# Fitting an antibody Fv to an acidic face of a DUF2622 protein

A surface crowded with carboxylates is hard to bind, because each one that is buried needs a replacement for the water it loses. This site on a DUF2622 domain-containing protein from Enterobacteriaceae poses that problem along both a helix and the C-terminal tail. All structures here are modelled, and every verdict on binding comes from a computed assessment of the interface, not from an experiment.

Target sequence: MAKFTVRVELHGAGDSHYDALYEAMAAEGFTKTITSVSGVVYDLPHGEYNYSSEESVGEVRTKVSAIADKIISNSVLVTRSSGRSWVGLDETDEE

Starting Fv: VH: QVQLQQPGAELVKPGASVKLSCKASGYPFLYARMNWVKQRPGQGLEWIGNIYPKNGKTNYNEKFKRKATLTVDTSSSTAYMQLSSLTSDDSAVYYCVRDSNYYGGLGYWGQGTLVTVSA VL: DIVMTQAAPSVSVTPGESVSISCRSSKSLVRSSGNNRLYWFLQRPGQSPQLLIYRASNRLSGVPDRFSGSGSGTAFTLRISRVEAEDVGVYYCLQNDQRPYTFGAGTKLELK

The predicted pose of the binder on its target:
């Protein structure tokens, strides 16, 4: 299982567009959260998603682009990650 | 367009129960939490609790834990709140309110159901 | 429970003037990200509450730019410039930092 970090920037978007993006991404198995090695769950920065699959980075990018294109003009970056580190993220409120 | 459809009014007797509905449309119902909020006439707002439709998990305000039961029917995209053992203190407008997943707040409000508990 | 206090139950303003509405929380609402879990709503007569400001200072799309939110931690302000008749109603603050989520008691905006 490879781990991916996905960044989506919606162009000229309002709050409802980003809500629609989060919902559509969640339906496809992308999360707005990341879990530390100690098991604490954090909210990723605005427009960022966590994903795990056996897909290639190009396949994941195609999937994300198809999702985002249904909402509004966008830019997508998909990174196949060998590690992630962060500071200043909020712990997720719920389980 | 997100829409939350609630019946306008319910007239009920003291001691009875009522089950309020909230029909959702315009978004993937499973992936946004549904909240319920009480407003007594001329009074403020009280958060009752929420439910996550995908797994049915609930969080209740302790004040309402013995009063309200939150459920969903995912096949009809409908959230429910049952209010039990009704008294005049339960006469209020009850809103269903969908979370915004983006900004984490109470973003999308139904029009409310006026519950009147008539002696 | 976090207590949300709106000290003024009402404010009166002459149309075209500005007004500020206060909200205080009994505990800090700022998170590690710097975001405050504080929200402002307007309830116009006969309508459902509507969200105006999220995370203390961010205006929801479609909300006029004469509405602005400020503050951090335990003290928050909603400012309304050039008040119009459509702004009449009750303003509520909400925290969702900690369950149960709690609202202030509301501040009614009236025109002189």
């Amino acid at each position: 299982m490879a781990k991916f970090t996905v960044r989506v920037e919606l162009h000229g978007a309002g709050d409802s567009h980003y809500d629609a993006l989060y919902e559509a991404m969640a339906a496809e198995g992308f999360t707005k959260t990341i879990t530390s090695v100690s098991g604490v769950v954090y909210d990723l920065p605005h427009g960022e998603y966590n994903y795990s699959s056996e897909e290639s980075v190009g396949e994941v990018r195609t999937k994300v682009s198809a999702i985002a294109d249904k909402i509004i003009s966008n830019s997508v970056l998909v990174t196949r990650s060998s590690g992630r580190s962060w500071v200043g993220l909020d712990e997720t409120d719920e389980e | 367009q997100v829409q939350l459809q609630q019946p306008g009014a319910e007239l009920v007797k003291p001691g009875a129960s009522v089950k309020l509905s909230c029909k959702a449309s315009g978004y993937p119902f499973l992936y946004a939490r549904m909240n319920w909020v009480k407003q007594r006439p001329g009074q403020g707002l009280e958060w009752i609790g929420n439910i996550y439709p995908k797994n049915g998990k609930t969080n209740y305000n302790e004040k309402f834990k013995r009063k309200a039961t939150l459920t969903v029917d995912t096949s009809s995209s409908t959230a429910y709140m049952q209010l039990s053992s009704l008294t005049s203190d339960d006469s209020a407008v009850y809103y269903c309110v969908r979370d915004s997943n983006y900004y984490g707040g109470l973003g999308y409000w139904g029009q409310g159901t006026l519950v009147t508990v008539s002696a | 429970d976090i207590v949300m206090t709106q000290a003024a139950p009402s404010v009166s303003v002459t149309p075209g003037e500005s007004v500020s509405i206060s909200c205080r929380s009994s505990k800090s609402l700022v998170r590690s990200s710097g975001n405050n879990r504080l929200y402002w709503f307007l309830q116009r007569p006969g309508q459902s509450p509507q969200l105006l400001i999220y995370r203390a200072s961010n205006r929801l799309s479609g909300v006029p730019d004469r509405f602005s939110g400020s503050g951090s931690g335990t003290a928050f302000t909603l400012r309304i410039s050039r008040v119009e008749a459509e702004d009449v109603g009750v303003y509520y603050c909400l925290q969702n930092d900690q369950r149960p989520y709690t609202f202030g008691a509301g501040t009614k905006l009236e025109l002189k």

Numbering is sequential along each chain. Antibody residues are marked HC (heavy chain) or LC (light chain), and unmarked residues are the target's. Each mutant is made from, and compared with, the best design so far, called the reference.

## HC Y to F at position 102, LC S to N at position 33

HC Y102 lies against target Y18, D19 and H46, while LC S33 hydrogen-bonds to G88 and D90. Predicted binding is weaker. HC F102 stays against Y18 and H46, but LC N33 touches the tail without those hydrogen bonds. Their loss may be the cost, although neither mutation is isolated.

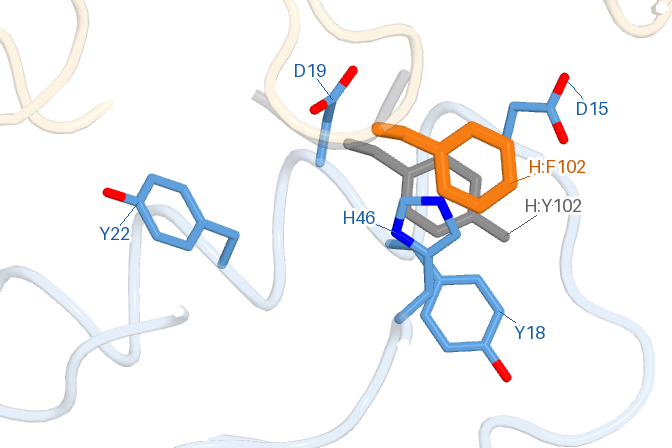
HC Y (gray) to F (orange) at position 102, with target D15, Y18, D19, Y22 and H46 in blue. Here and below, any dashes link polar atoms that lie close in one sampled model; the discussion ignores those that don't recur across predictions.

## HC Y to F at position 103, LC R to Y at position 99

HC Y103 rests on target D15, and LC R99 forms a salt bridge with E94. The mutant is level with the reference by the score and is not kept. Both new rings touch the same partners, suggesting that this salt bridge is dispensable.

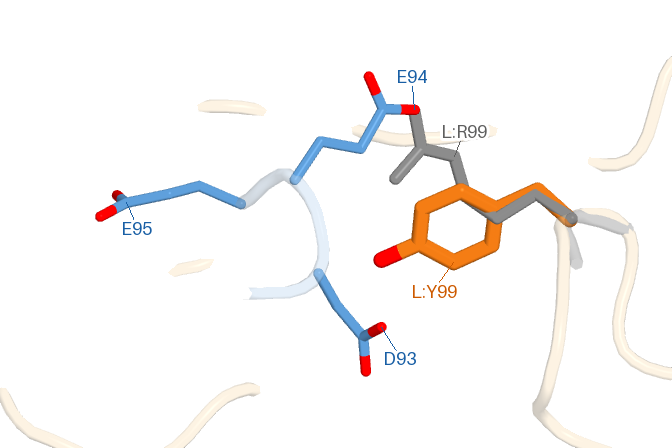
LC R to Y at position 99, beside target D93, E94 and E95.

## HC Y to R at position 102, LC S to H at position 33

The tyrosine contacts target Y18, D19 and H46, and the serine bonds to G88 and D90. This mutant is expected to be a far weaker binder. It cannot be placed reliably on the target, so contacts offer no explanation.

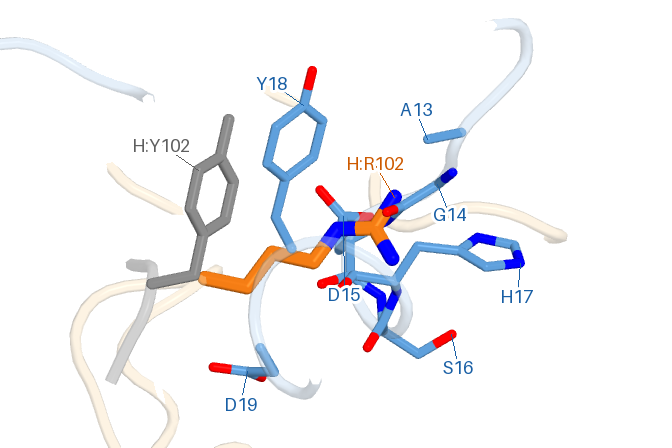
HC Y to R at position 102, overlaid on the reference pose near target D15, Y18 and D19.

## HC R to G at position 98, HC Y to F at position 103

HC R98 pairs with target E23, and HC Y103 touches D15. The result is inferior by the score. HC F103 still meets D15, whereas HC G98 has no lasting contact, making the lost salt bridge a plausible but unproven cause.

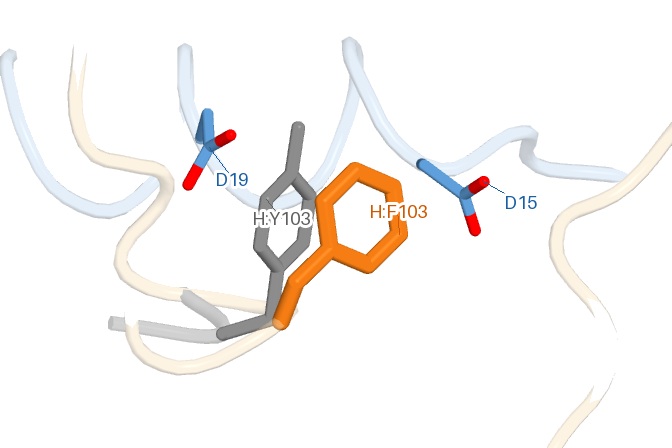
HC Y to F at position 103, with target D15 and D19.

## HC Y to D at position 103

The ring resting on target D15 is replaced on its own. Predicted binding becomes much weaker. HC D103 puts a negative charge close to D15, so repulsion probably compounds the loss of the ring.

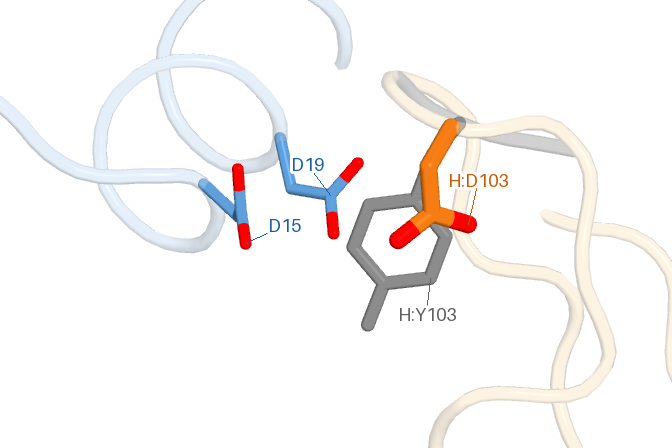
HC Y to D at position 103, with target D15 and D19.

## HC Y to F at position 31

HC Y31 covers target A26 and A27. Predicted binding is essentially unchanged, and the tyrosine stays. HC F31 covers the same alanines, whose methyl groups presumably have little use for a hydroxyl.

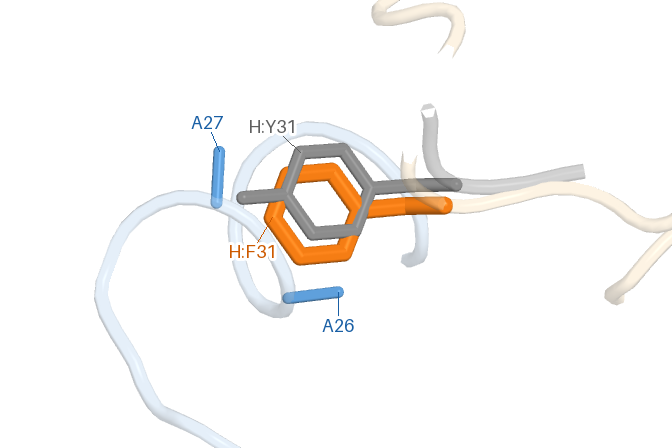
HC Y to F at position 31, beside target A26 and A27.

## LC S to V at position 33

LC S33 bonds backbone to backbone with target G88 and holds D90 through both backbone and hydroxyl. The mutant is far inferior by the score. No dependable complex emerges, but a branched, nonpolar side chain probably suits this polar contact poorly.

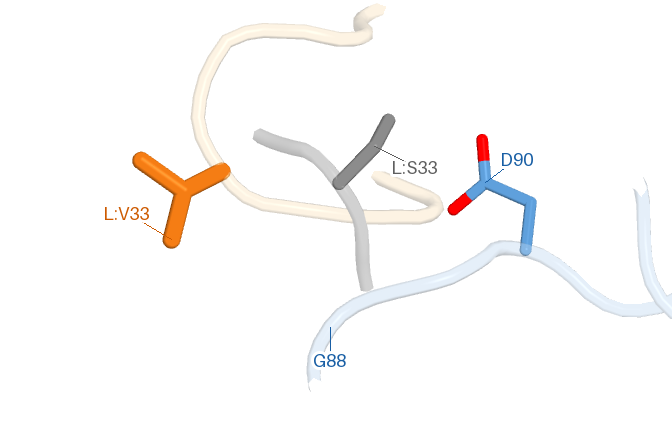
LC S to V at position 33, overlaid on the reference pose near target G88 and D90.

## HC R to K at position 98

HC R98 makes a salt bridge with target E23. The lysine mutant is expected to be a stronger binder and becomes the reference. HC K98 reaches both D19 and E23, which may outweigh the packing lost by HC Y108 on D19 and LC L60 on D15.

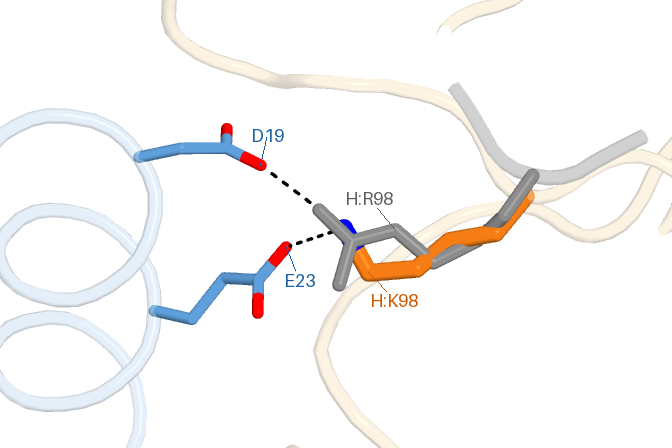
HC R to K at position 98, with target D19 and E23.

## HC K to L at position 98

HC K98 bridges target D19 and E23. With leucine, predicted binding is far weaker. HC L98 makes no consistent contact, which, as with glycine, suggests that these carboxylates need a positive partner.

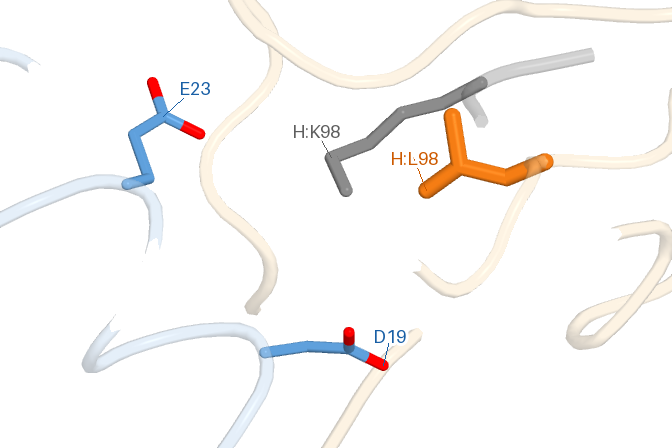
HC K to L at position 98, with target D19 and E23.

## HC Y to R at position 102, LC R to Y at position 31

HC Y102 sits among target D15, Y18, D19 and H46, while LC R31 touches D90 and pairs with D93. A much weaker binder is expected. The modelled placement is too uncertain to show which mutation is responsible.

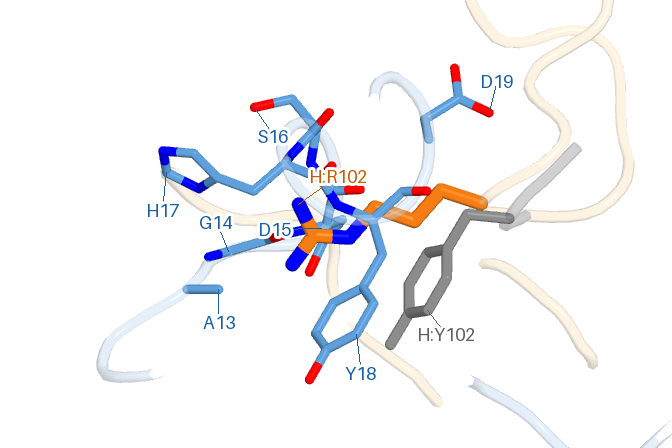
HC Y to R at position 102, superimposed on the reference pose near target D15, Y18 and D19.

## HC Y to I at position 31, LC R to W at position 37

HC Y31 lies over target A26 and A27, and LC R37 forms a salt bridge with D93. By the score, the mutant is greatly inferior. HC I31 meets E23 instead of the alanines, and LC W37 only grazes D90. Either lost interaction could matter.

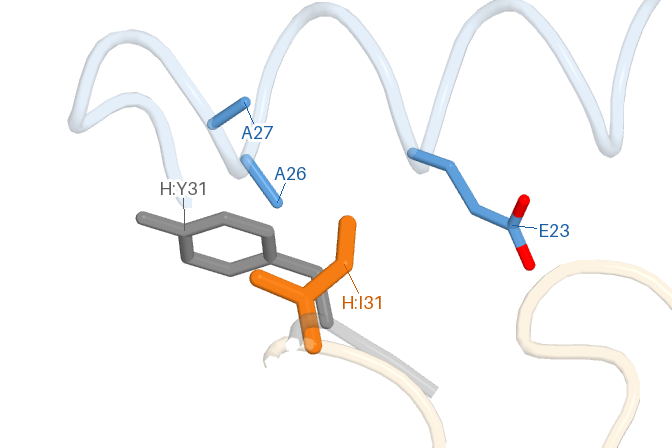
HC Y to I at position 31, with target E23, A26 and A27.

## HC A to K at position 32, HC Y to L at position 102

HC A32 scarcely reaches target E23, whereas HC Y102 contacts D15, Y18, D19 and H46. Predicted binding is much weaker. Without a trustworthy model of the complex, the cause remains open.

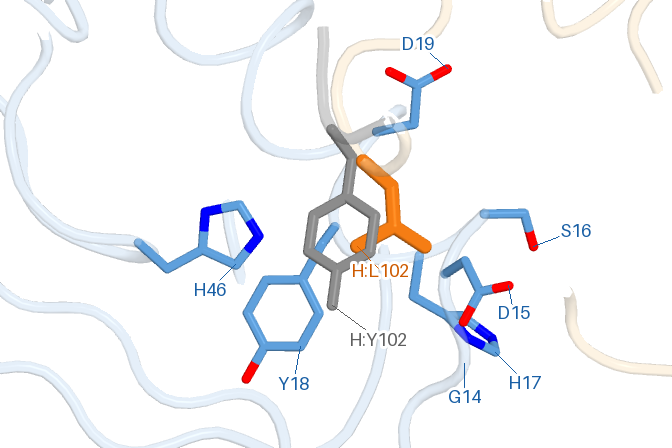
HC Y to L at position 102, overlaid on the reference pose near target D15, Y18, D19 and H46.

## HC N to H at position 101, LC Y to F at position 54

HC N101 touches target Y22 and bonds through its backbone to D19 and K32, while framework residue LC Y54 leans on D15. The pair is superior by the score, and both mutations are carried forward. HC H101 keeps the D19 bond and lies against Y22 and K32. LC F54 leaves D15, HC Y103 gains a hydrogen bond to it, and HC K98 loses its bridge to D19. The histidine ring may pack better, but the credit cannot be assigned.

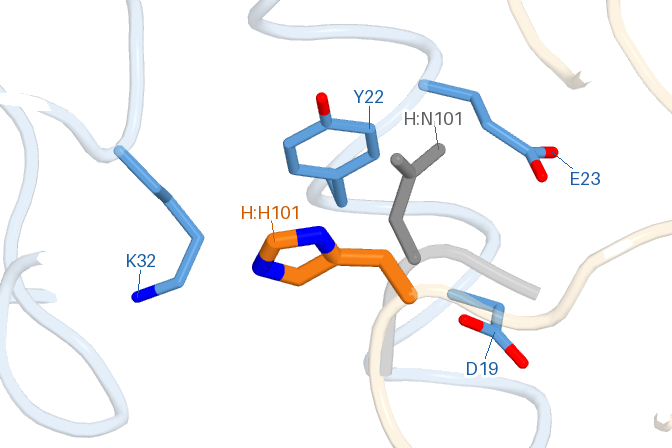
HC N to H at position 101, with target D19, Y22, E23 and K32.

## HC S to N at position 100, LC S to Y at position 33

These serines hydrogen-bond to target D19 and D90, respectively. The mutant is expected to be a far weaker binder. HC N100 merely touches D19, which also loses its bonds to HC Y102 and HC Y108, though it regains HC K98. LC Y33 trades D90 for G88 and the V87 backbone. Larger side chains seem to disturb both polar networks.

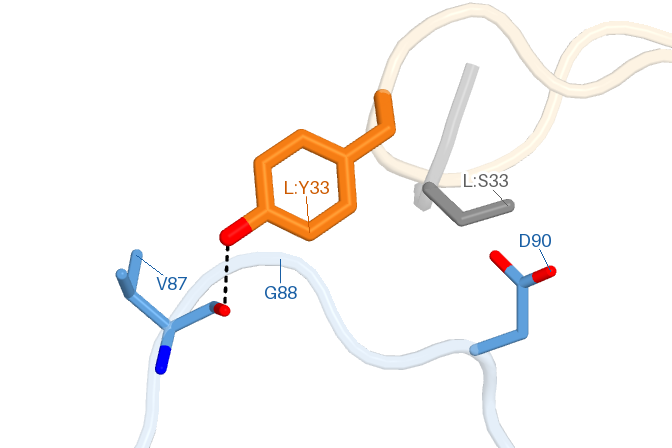
LC S to Y at position 33, beside target V87, G88 and D90.

## HC Y to K at position 27, HC S to Y at position 100

HC Y27 brushes target E23, and HC S100 bonds to D19. Predicted binding weakens sharply. HC K27 finds no stable partner, and HC Y100 rests on D15 instead. Losing the D19 bond may again contribute, though it is not tested alone.

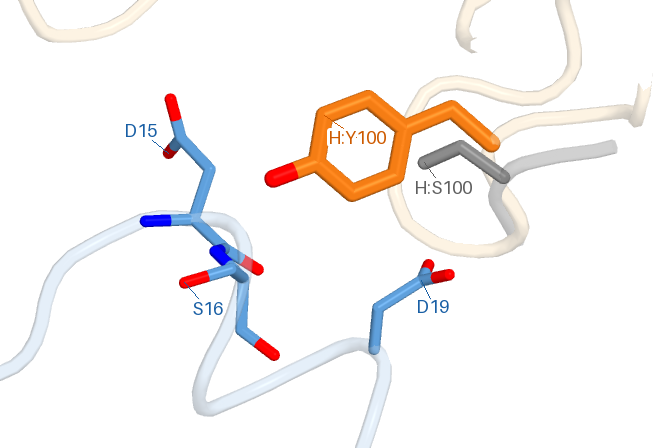
HC S to Y at position 100, with target D15, S16 and D19.

## HC P to L at position 28, HC G to S at position 105

HC P28 touches target E23, while HC G105 has no persistent contact. Predicted binding is stronger, and both mutations are kept. HC L28 lies against E23 and A24, and its backbone bonds to E23, plausibly through the amide hydrogen that proline lacks. HC S105 makes no lasting contact, but an indirect effect remains possible.

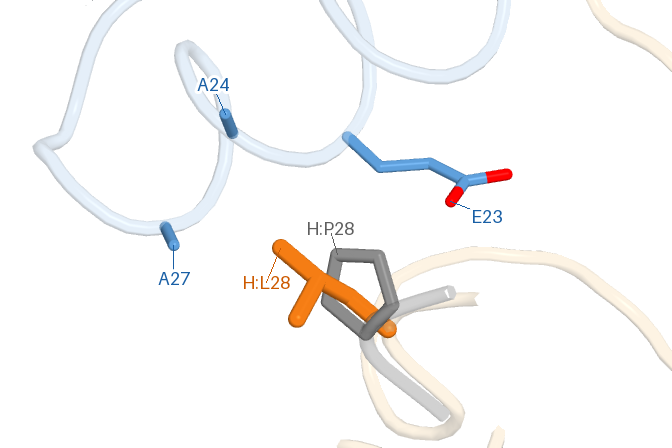
HC P to L at position 28, with target E23, A24 and A27.

## The combined mutations and what the target favors

The last mutant is the best overall and is expected to be a far stronger binder than the starting Fv. It carries HC L28, HC K98, HC H101, HC S105 and LC F54.

Final Fv: VH: QVQLQQPGAELVKPGASVKLSCKASGYLFLYARMNWVKQRPGQGLEWIGNIYPKNGKTNYNEKFKRKATLTVDTSSSTAYMQLSSLTSDDSAVYYCVKDSHYYGSLGYWGQGTLVTVSA VL: DIVMTQAAPSVSVTPGESVSISCRSSKSLVRSSGNNRLYWFLQRPGQSPQLLIFRASNRLSGVPDRFSGSGSGTAFTLRISRVEAEDVGVYYCLQNDQRPYTFGAGTKLELK

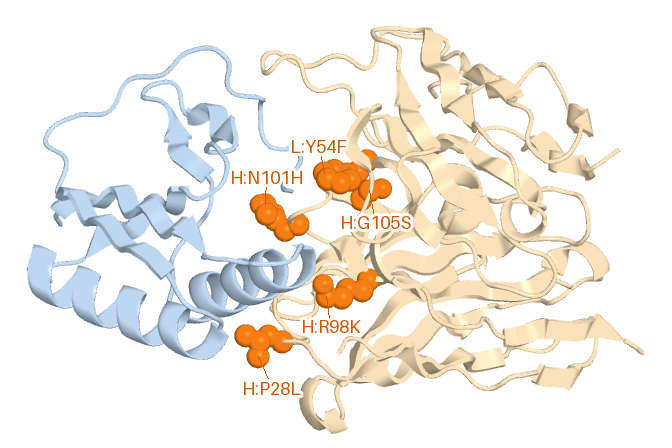
The final complex, with the target pale blue, the Fv pale orange and the mutated side chains as orange spheres.

Along the helix, the predictions favor a positive charge at HC 98 facing E23, with lysine preferred to arginine. They also favor aromatic rings at HC 31 over the alanines and at HC 103 against D15. Paired mutations give less certain support to serine at HC 100 for D19, an aromatic ring at HC 102 against Y18 and H46, histidine at HC 101 and leucine at HC 28.

Along the tail, the predictions favor a small hydrogen-bonding serine at LC 33 for G88 and D90 and, more tentatively, arginines at LC 31 and LC 37 for D93. They disfavor a carboxylate beside D15, an uncharged residue at HC 98 and bulk in place of either serine. Positive charge alone is no recipe for this acidic site: every mutant that places it at a new position, always alongside another mutation, has much weaker predicted binding.